An oily patch ringed by charges poses a chemical problem: a binder has to cover leucine and phenylalanine side chains without stranding the nearby arginines and lysines away from water. This was the situation on a largely helical face of the target, a bacterial PilT domain protein.

The target sequence was: MNEKTPAIFLDTDVILDLLLKREPHFISARTLFARIETGQIQGFTSALVLWNIYYLVEKYASRKIARARVAKLRILLSILPVDDRIIEQALQSDIKDFEDAVQLFAARSQGIQTLITRNKKDYPKAEIQVMTPREFLETLYSAG

The starting design, a 63-residue minibinder, was: GMTREERLVAEASKDFQARVKSPGDFDRLIAEGKAFMRANGVSEKAIEEFRQDQRPYVFFTFD

A model of the two together, with the target as the first chain:
């Protein structure tokens, strides 16, 4: 990654805002993914996020659609591993939602310094930058 | 509040999303959105960002 290509971790809700077209968050999620597609941003998420997306899409739509959505996410995003150390850190954290804790520690384990979420309060004491999609996009416009 | 340019881009995006029915519609509907925005003085930078922004919509909406 060169020093002009920011790396960000996308939490589950940001990805779902795009896939489910959830307003008012859809517009900024769409733009983040457009910038990932053009190479202006390097996007990450975790294997646990993809499992949850597969589960939800299979349950409420179909297996065929779930497979397609996960395959497409893998084209655009780099998928981070989740190992036992990440689970231990997540269990010991102050973060109430276990999936959120796993996402934070997966990002930190790979040196990613920015986590993108619609709800910054979900990540207390993160020790990395936690930003909304809109906040992050504003930093790109300021740098350009 | 949104600038005039931002409102015009949002309008073009809503129209694109309402009318696209398959990936094959992309080029035609993008050309129509660009023509609308150019006629109303939208910058070429914003027009290119409009085009880029519709790609994930189509990518994740259709097979």
């Amino acid at each position: 990654m060169n020093e002009k290509t920011p790396a960000i971790f996308l939490d589950t809700d940001v990805i779902l805002d795009l896939l489910l077209k959830r307003e008012p968050h859809f517009i900024s999620a769409r733009t983040l993914f457009a910038r990932i597609e053009t190479g202006q941003i390097q996007g990450f998420t975790s294997a646990l996020v993809l499992w949850n997306i597969y589960y939800l899409v299979e349950k409420y739509a179909s297996r065929k659609i779930a497979r397609a959505r996960v395959a497409k996410l893998r084209i655009l995003l780099s998928i981070l591993p989740v190992d036992d150390r990440i689970i231990e850190q997540a269990l010991q954290s102050d973060i109430k939602d276990f999936e959120d804790a796993v996402q934070l520690f997966a990002a930190r384990s790979q040196g990613i310094q920015t986590l993108i979420t619609r709800n910054k309060k979900d990540y207390p004491k993160a020790e990395i930058q936690v930003m909304t999609p809109r906040e992050f996009l504003e930093t790109l416009y300021s740098a350009g | 509040g949104m600038t005039r340019e931002e409102r015009l881009v949002a309008e073009a995006s809503k129209d694109f999303q309402a009318r696209v029915k398959s990936p094959g519609d992309f080029d035609r509907l993008i050309a129509e959105g660009k023509a609308f925005m150019r006629a109303n003085g939208v910058s070429e930078k914003a027009i290119e960002e409009f085009r880029q922004d519709q790609r994930p919509y189509v990518f994740f909406t259709f097979d």

Nobody measured binding here, and every structure and outcome came from computational prediction.

At the start, the binder leaned on its third helix, with Phe60 among the target's hydrophobic residues. Each variant was made from the best design so far, the parent.

The first variant put aspartate in place of both Ser13 and Glu49, and it was a better predicted binder. Ser13, on the binder's first helix, had only grazed target Arg30, whereas Asp13 formed a salt bridge with it. Position 49 stayed at the fringe of target Arg35. Elsewhere, binder Gln17 gained contacts with target Lys21 and Phe26, while binder Asp53 lost its own bridge to Arg30. The new charge pair plausibly helped, though the two substitutions came together. Both were carried forward.

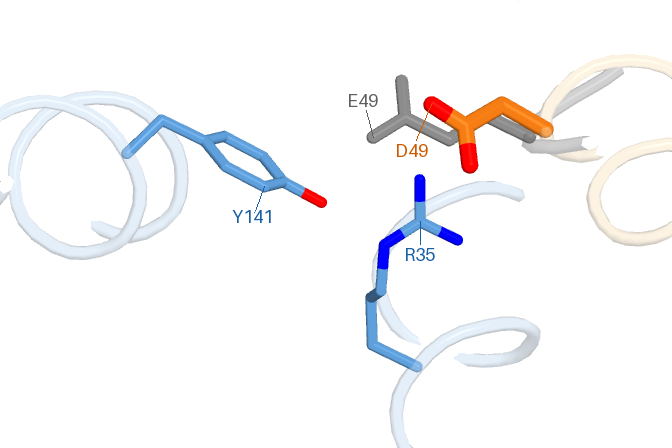
Aspartate (orange) in place of binder Glu49 (gray), with target Arg35 and Tyr141 in blue. Dashes in these pictures mark polar contacts in a single prediction; the text follows the consensus of the predictions, so the two can differ.

Leucine in place of Met37, with methionine in place of Gln54, ranked far worse. In the parent, Gln54 had hydrogen-bonded to target Arg30, while Met37, on the second helix, had no lasting contact with the target. The variant could not be placed reliably, so the cause remained open.

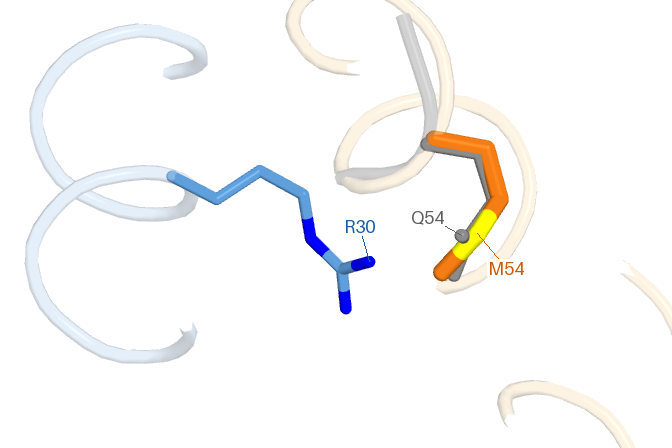
Methionine in place of binder Gln54, with target Arg30.

Alanine in place of Asp13 and glutamate in place of Asp49 were together predicted to diminish binding. Alanine could not keep the salt bridge to target Arg30. Binder Asp53 took that arginine back, and binder Gln17 lost its contacts, largely undoing the earlier rearrangement. The parent stayed.

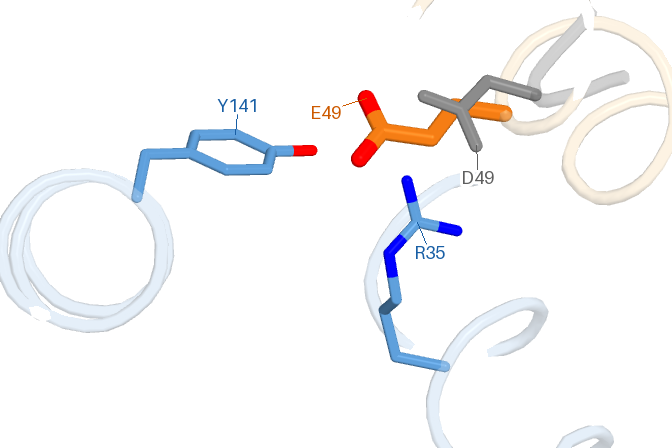
Glutamate in place of binder Asp49, with target Arg35 and Tyr141.

Histidine in place of Gln52 made a far poorer predicted binder. The glutamine, on the third helix, had rested against target Thr38, and with histidine no trustworthy complex emerged. Perhaps a rigid ring could not fit this polar edge as a flexible amide did.

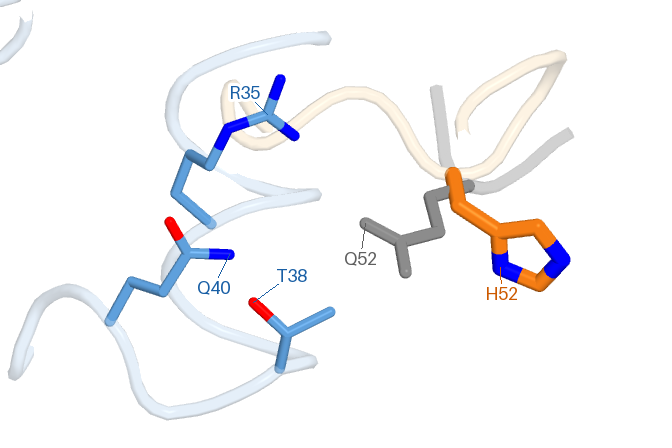
Histidine in place of binder Gln52, overlaid on the parent's pose, with target Arg35, Thr38 and Gln40.

Arginine in place of Glu11, with alanine in place of Pro56, was predicted to boost binding. Position 11 had no persistent target contact either way. Ala56 kept proline's contacts with target Phe33 and Ala34 but gave up Leu18 and Arg30, while binder Gln52 and Asp53 gained hydrogen bonds to target Arg35 and Thr31, respectively. Proline lacks the backbone hydrogen that helices use for bonding, so alanine may have steadied the third helix, though Arg11 could also have contributed. Both entered the parent.

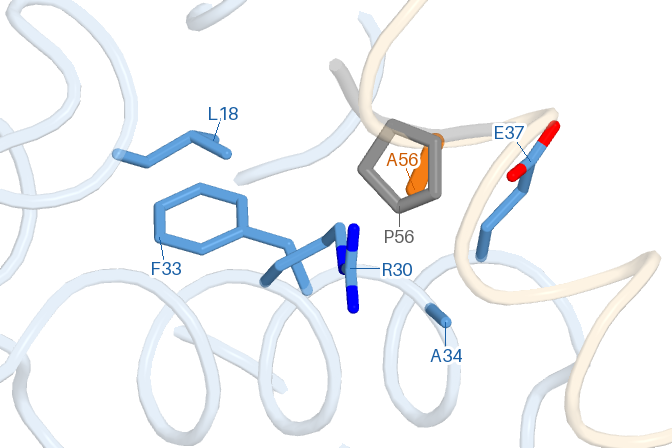
Alanine in place of binder Pro56, with target Leu18, Arg30, Phe33 and Ala34.

With arginine in place of Ala56 and tyrosine in place of Phe62, the design ranked far worse. Ala56 had sat against target Phe33 and Ala34, and Phe62, in the binder's tail, had made a backbone hydrogen bond to target Lys72. The variant's placement was uncertain, but a long, charged side chain at position 56 seemed ill suited to that close, nonpolar contact.

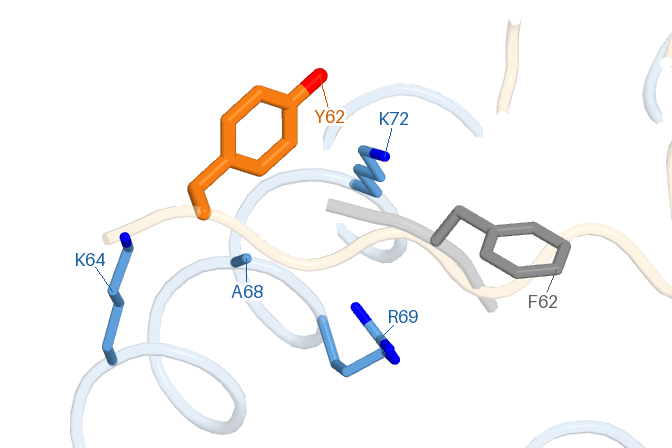
Tyrosine in place of binder Phe62, overlaid on the parent's pose, with target Lys64, Ala68, Arg69 and Lys72.

Serine in place of Asp13, paired with leucine in place of Ala56, gave a much poorer predicted binder. No dependable arrangement was found. Serine removed the charge that had paired with target Arg30, and leucine, although nonpolar and comfortable in helices, may have been too bulky against target Ala34.

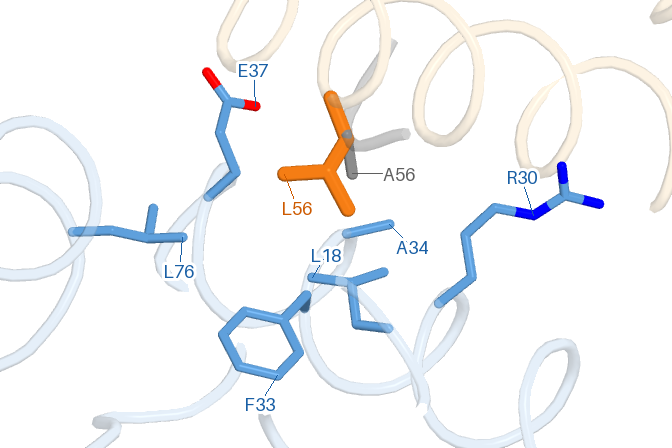
Leucine in place of binder Ala56, with target Leu18, Phe33, Ala34 and Glu37.

Glutamate in place of Asp63 left predicted binding essentially unchanged. The binder's terminal aspartate had formed a salt bridge with target Arg69, whereas glutamate only brushed that residue and its neighbors. The bridge was apparently worth little, as is common for exposed pairs at chain ends. Asp63 was retained.

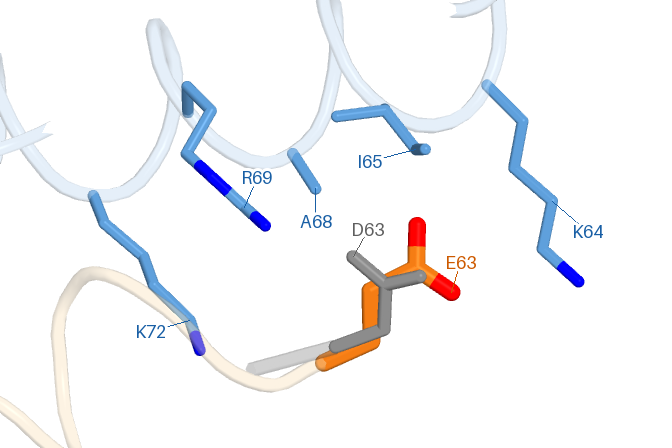
Glutamate in place of binder Asp63, with target Ile65, Ala68, Arg69 and Lys72.

Glutamate in place of Asp49, this time alone, ranked level with the parent and was not kept. Either acid bridged to target Arg35, so side-chain length seemed unimportant here. That suggested position 13 had driven the earlier results in which both positions changed, although the parent now differed.

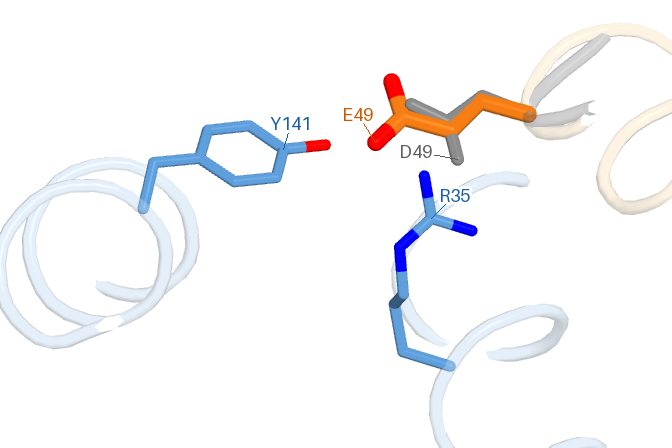
Glutamate in place of binder Asp49, with target Arg35 and Tyr141.

Glutamine in place of Ala56 and tryptophan in place of Phe62 were predicted to diminish binding sharply. No reliable complex showed what became of the parent's contacts with target Phe33, Ala34 and Lys72. Every variant that enlarged Ala56 had fared badly, consistent with crowding, but each had carried a second substitution.

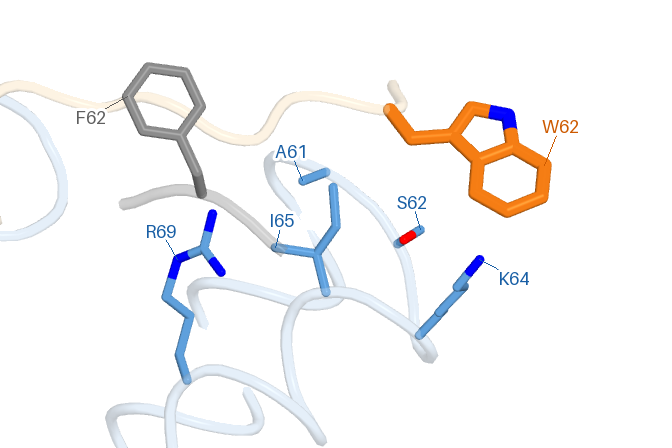
Tryptophan in place of binder Phe62, overlaid on the parent's pose, with target Lys64, Ile65 and Arg69.

A variant with alanine in place of Phe59 and lysine in place of Asp63 ranked much worse. Phe59 had lain against target Lys72, and Asp63 had paired with target Arg69. Losing nonpolar surface could have hurt, as could bringing a positive charge toward those basic residues, but the modelled complex was too uncertain to say.

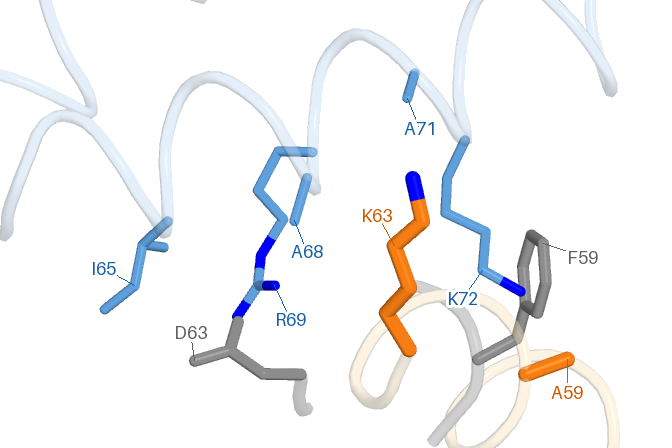
Alanine in place of binder Phe59 and lysine in place of Asp63, with target Ile65, Arg69 and Lys72.

Valine in place of Asp13, with isoleucine in place of Phe60, was a far poorer predicted binder. Phe60 had nestled among target Leu18, Phe33, Lys72, Leu73 and Leu76, and the variant found no convincing position. Isoleucine probably filled that hollow less well, while valine could not bridge to target Arg30. Both also branch near the backbone, which helices tend to disfavor.

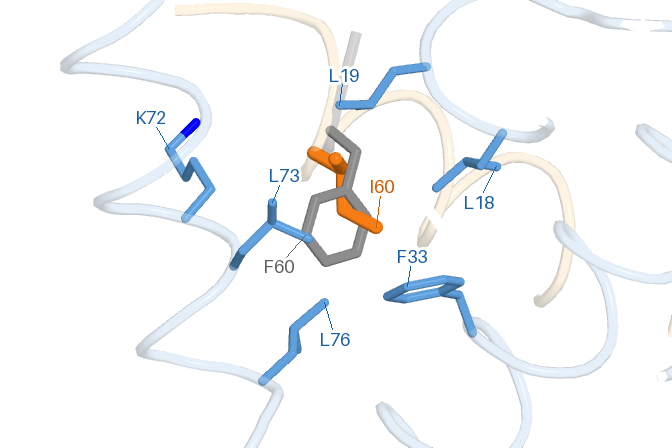
Isoleucine in place of binder Phe60, with target Leu18, Leu19, Phe33, Leu73 and Leu76.

Methionine in place of Gln54, now by itself, ranked better and was carried forward. The hydrogen bond to target Arg30 gave way to a glancing contact, and binder Gln17 let go of target Lys21 and Phe26. Meanwhile, binder Asp49 settled against target Arg35, binder Gln52 hydrogen-bonded to target Gln40, and binder Phe60 reached target Leu19. Methionine's own contact did not explain the gain, which may have reflected a small shift of the helix. In hindsight, Leu37 looked the likelier problem in the second variant, albeit on a different parent.

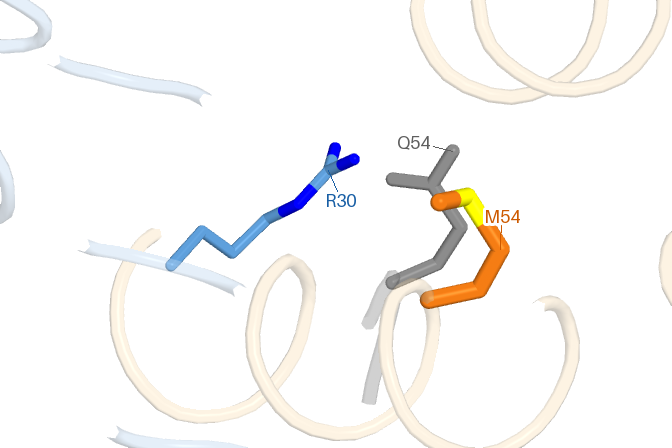
Methionine in place of binder Gln54, with target Arg30.

Tryptophan in place of Phe60 made no appreciable difference to predicted binding. The larger ring kept most of the same hydrophobic partners, losing target Leu76. The hollow seemed to accept either aromatic side chain, and phenylalanine stayed.

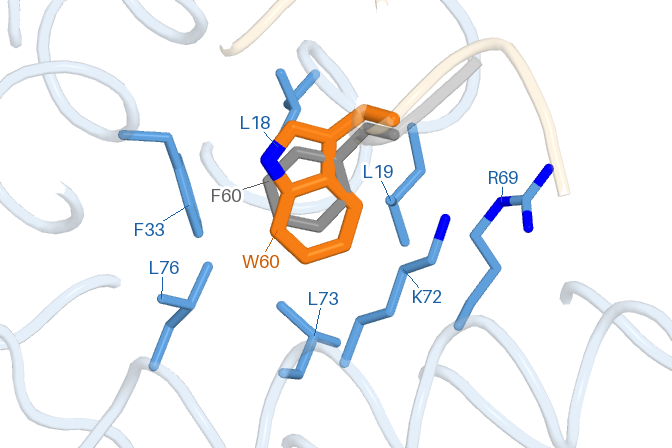
Tryptophan in place of binder Phe60, with target Leu18, Leu19, Phe33, Leu73 and Leu76.

Tryptophan in place of both Phe59 and Phe62 was predicted to diminish binding greatly. Both positions kept their backbone hydrogen bonds to target Lys72, but position 59 lost target Ile75, and binder Phe60 no longer pressed against Lys72. The bigger rings may have disturbed the fit, though these modest changes did not account for so large a drop.

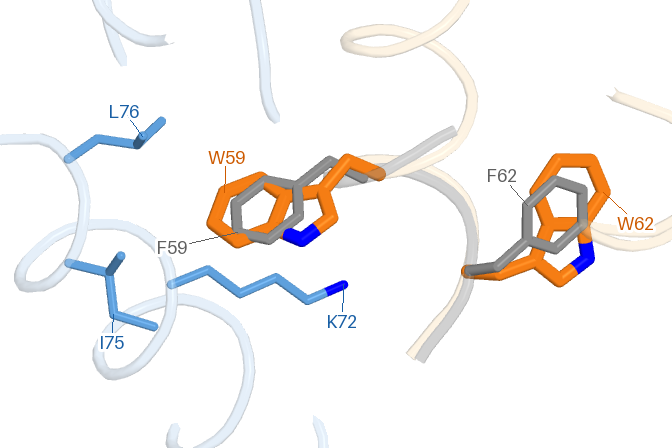
Tryptophan in place of binder Phe59 and Phe62, with target Lys72, Ile75 and Leu76.

Leucine in place of Phe59 ranked about the same as the parent and was not adopted. It kept the backbone hydrogen bond and side-chain contact with target Lys72 but lost Ile75 and Leu76, while binder Arg55 gained packing against target Glu37. An aromatic ring thus appeared dispensable at position 59.

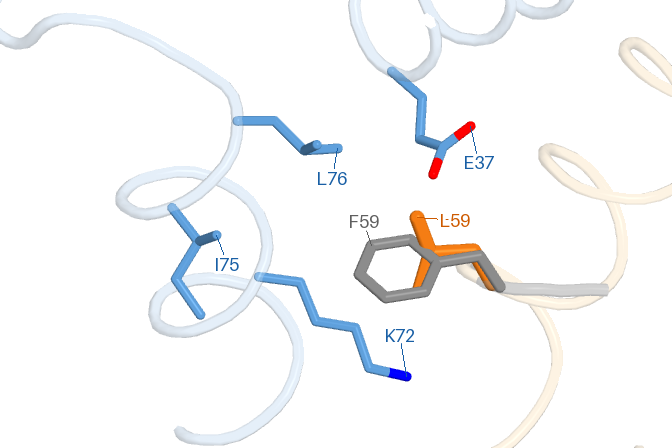
Leucine in place of binder Phe59, with target Glu37, Lys72, Ile75 and Leu76.

The best design overall was the thirteenth variant, carrying Arg11, Asp13, Asp49, Met54 and Ala56. It was a far better predicted binder than the start, and its interface was modelled with confidence.

Its sequence was: GMTREERLVARADKDFQARVKSPGDFDRLIAEGKAFMRANGVSEKAIEDFRQDMRAYVFFTFD

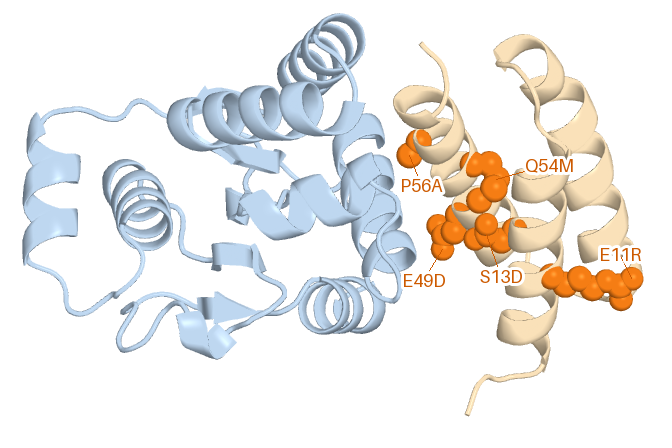
The final complex, with the target in pale blue, the binder in pale orange and the side chains changed from the start as orange spheres.

For this target, the predictions favored a helix with a nonpolar center and polar edges. At the center, binder position 60 suited phenylalanine or tryptophan, facing the hollow around target Leu18, Phe33 and Leu73. Position 59 took phenylalanine or leucine against target Lys72, and position 56 did best as a small alanine against target Ala34. At the edges, the favored designs offered aspartate at 13 to target Arg30, either acid at 49 to target Arg35, and glutamine at 52 beside target Thr38, with methionine preferred over glutamine at 54.

The clearest thing to avoid was histidine at binder position 52. On the weaker evidence of paired substitutions, the predictions also discouraged losing the acid at 13, enlarging Ala56, and introducing leucine at 37, isoleucine at 60, alanine at 59 with lysine at 63, or tryptophan at both 59 and 62.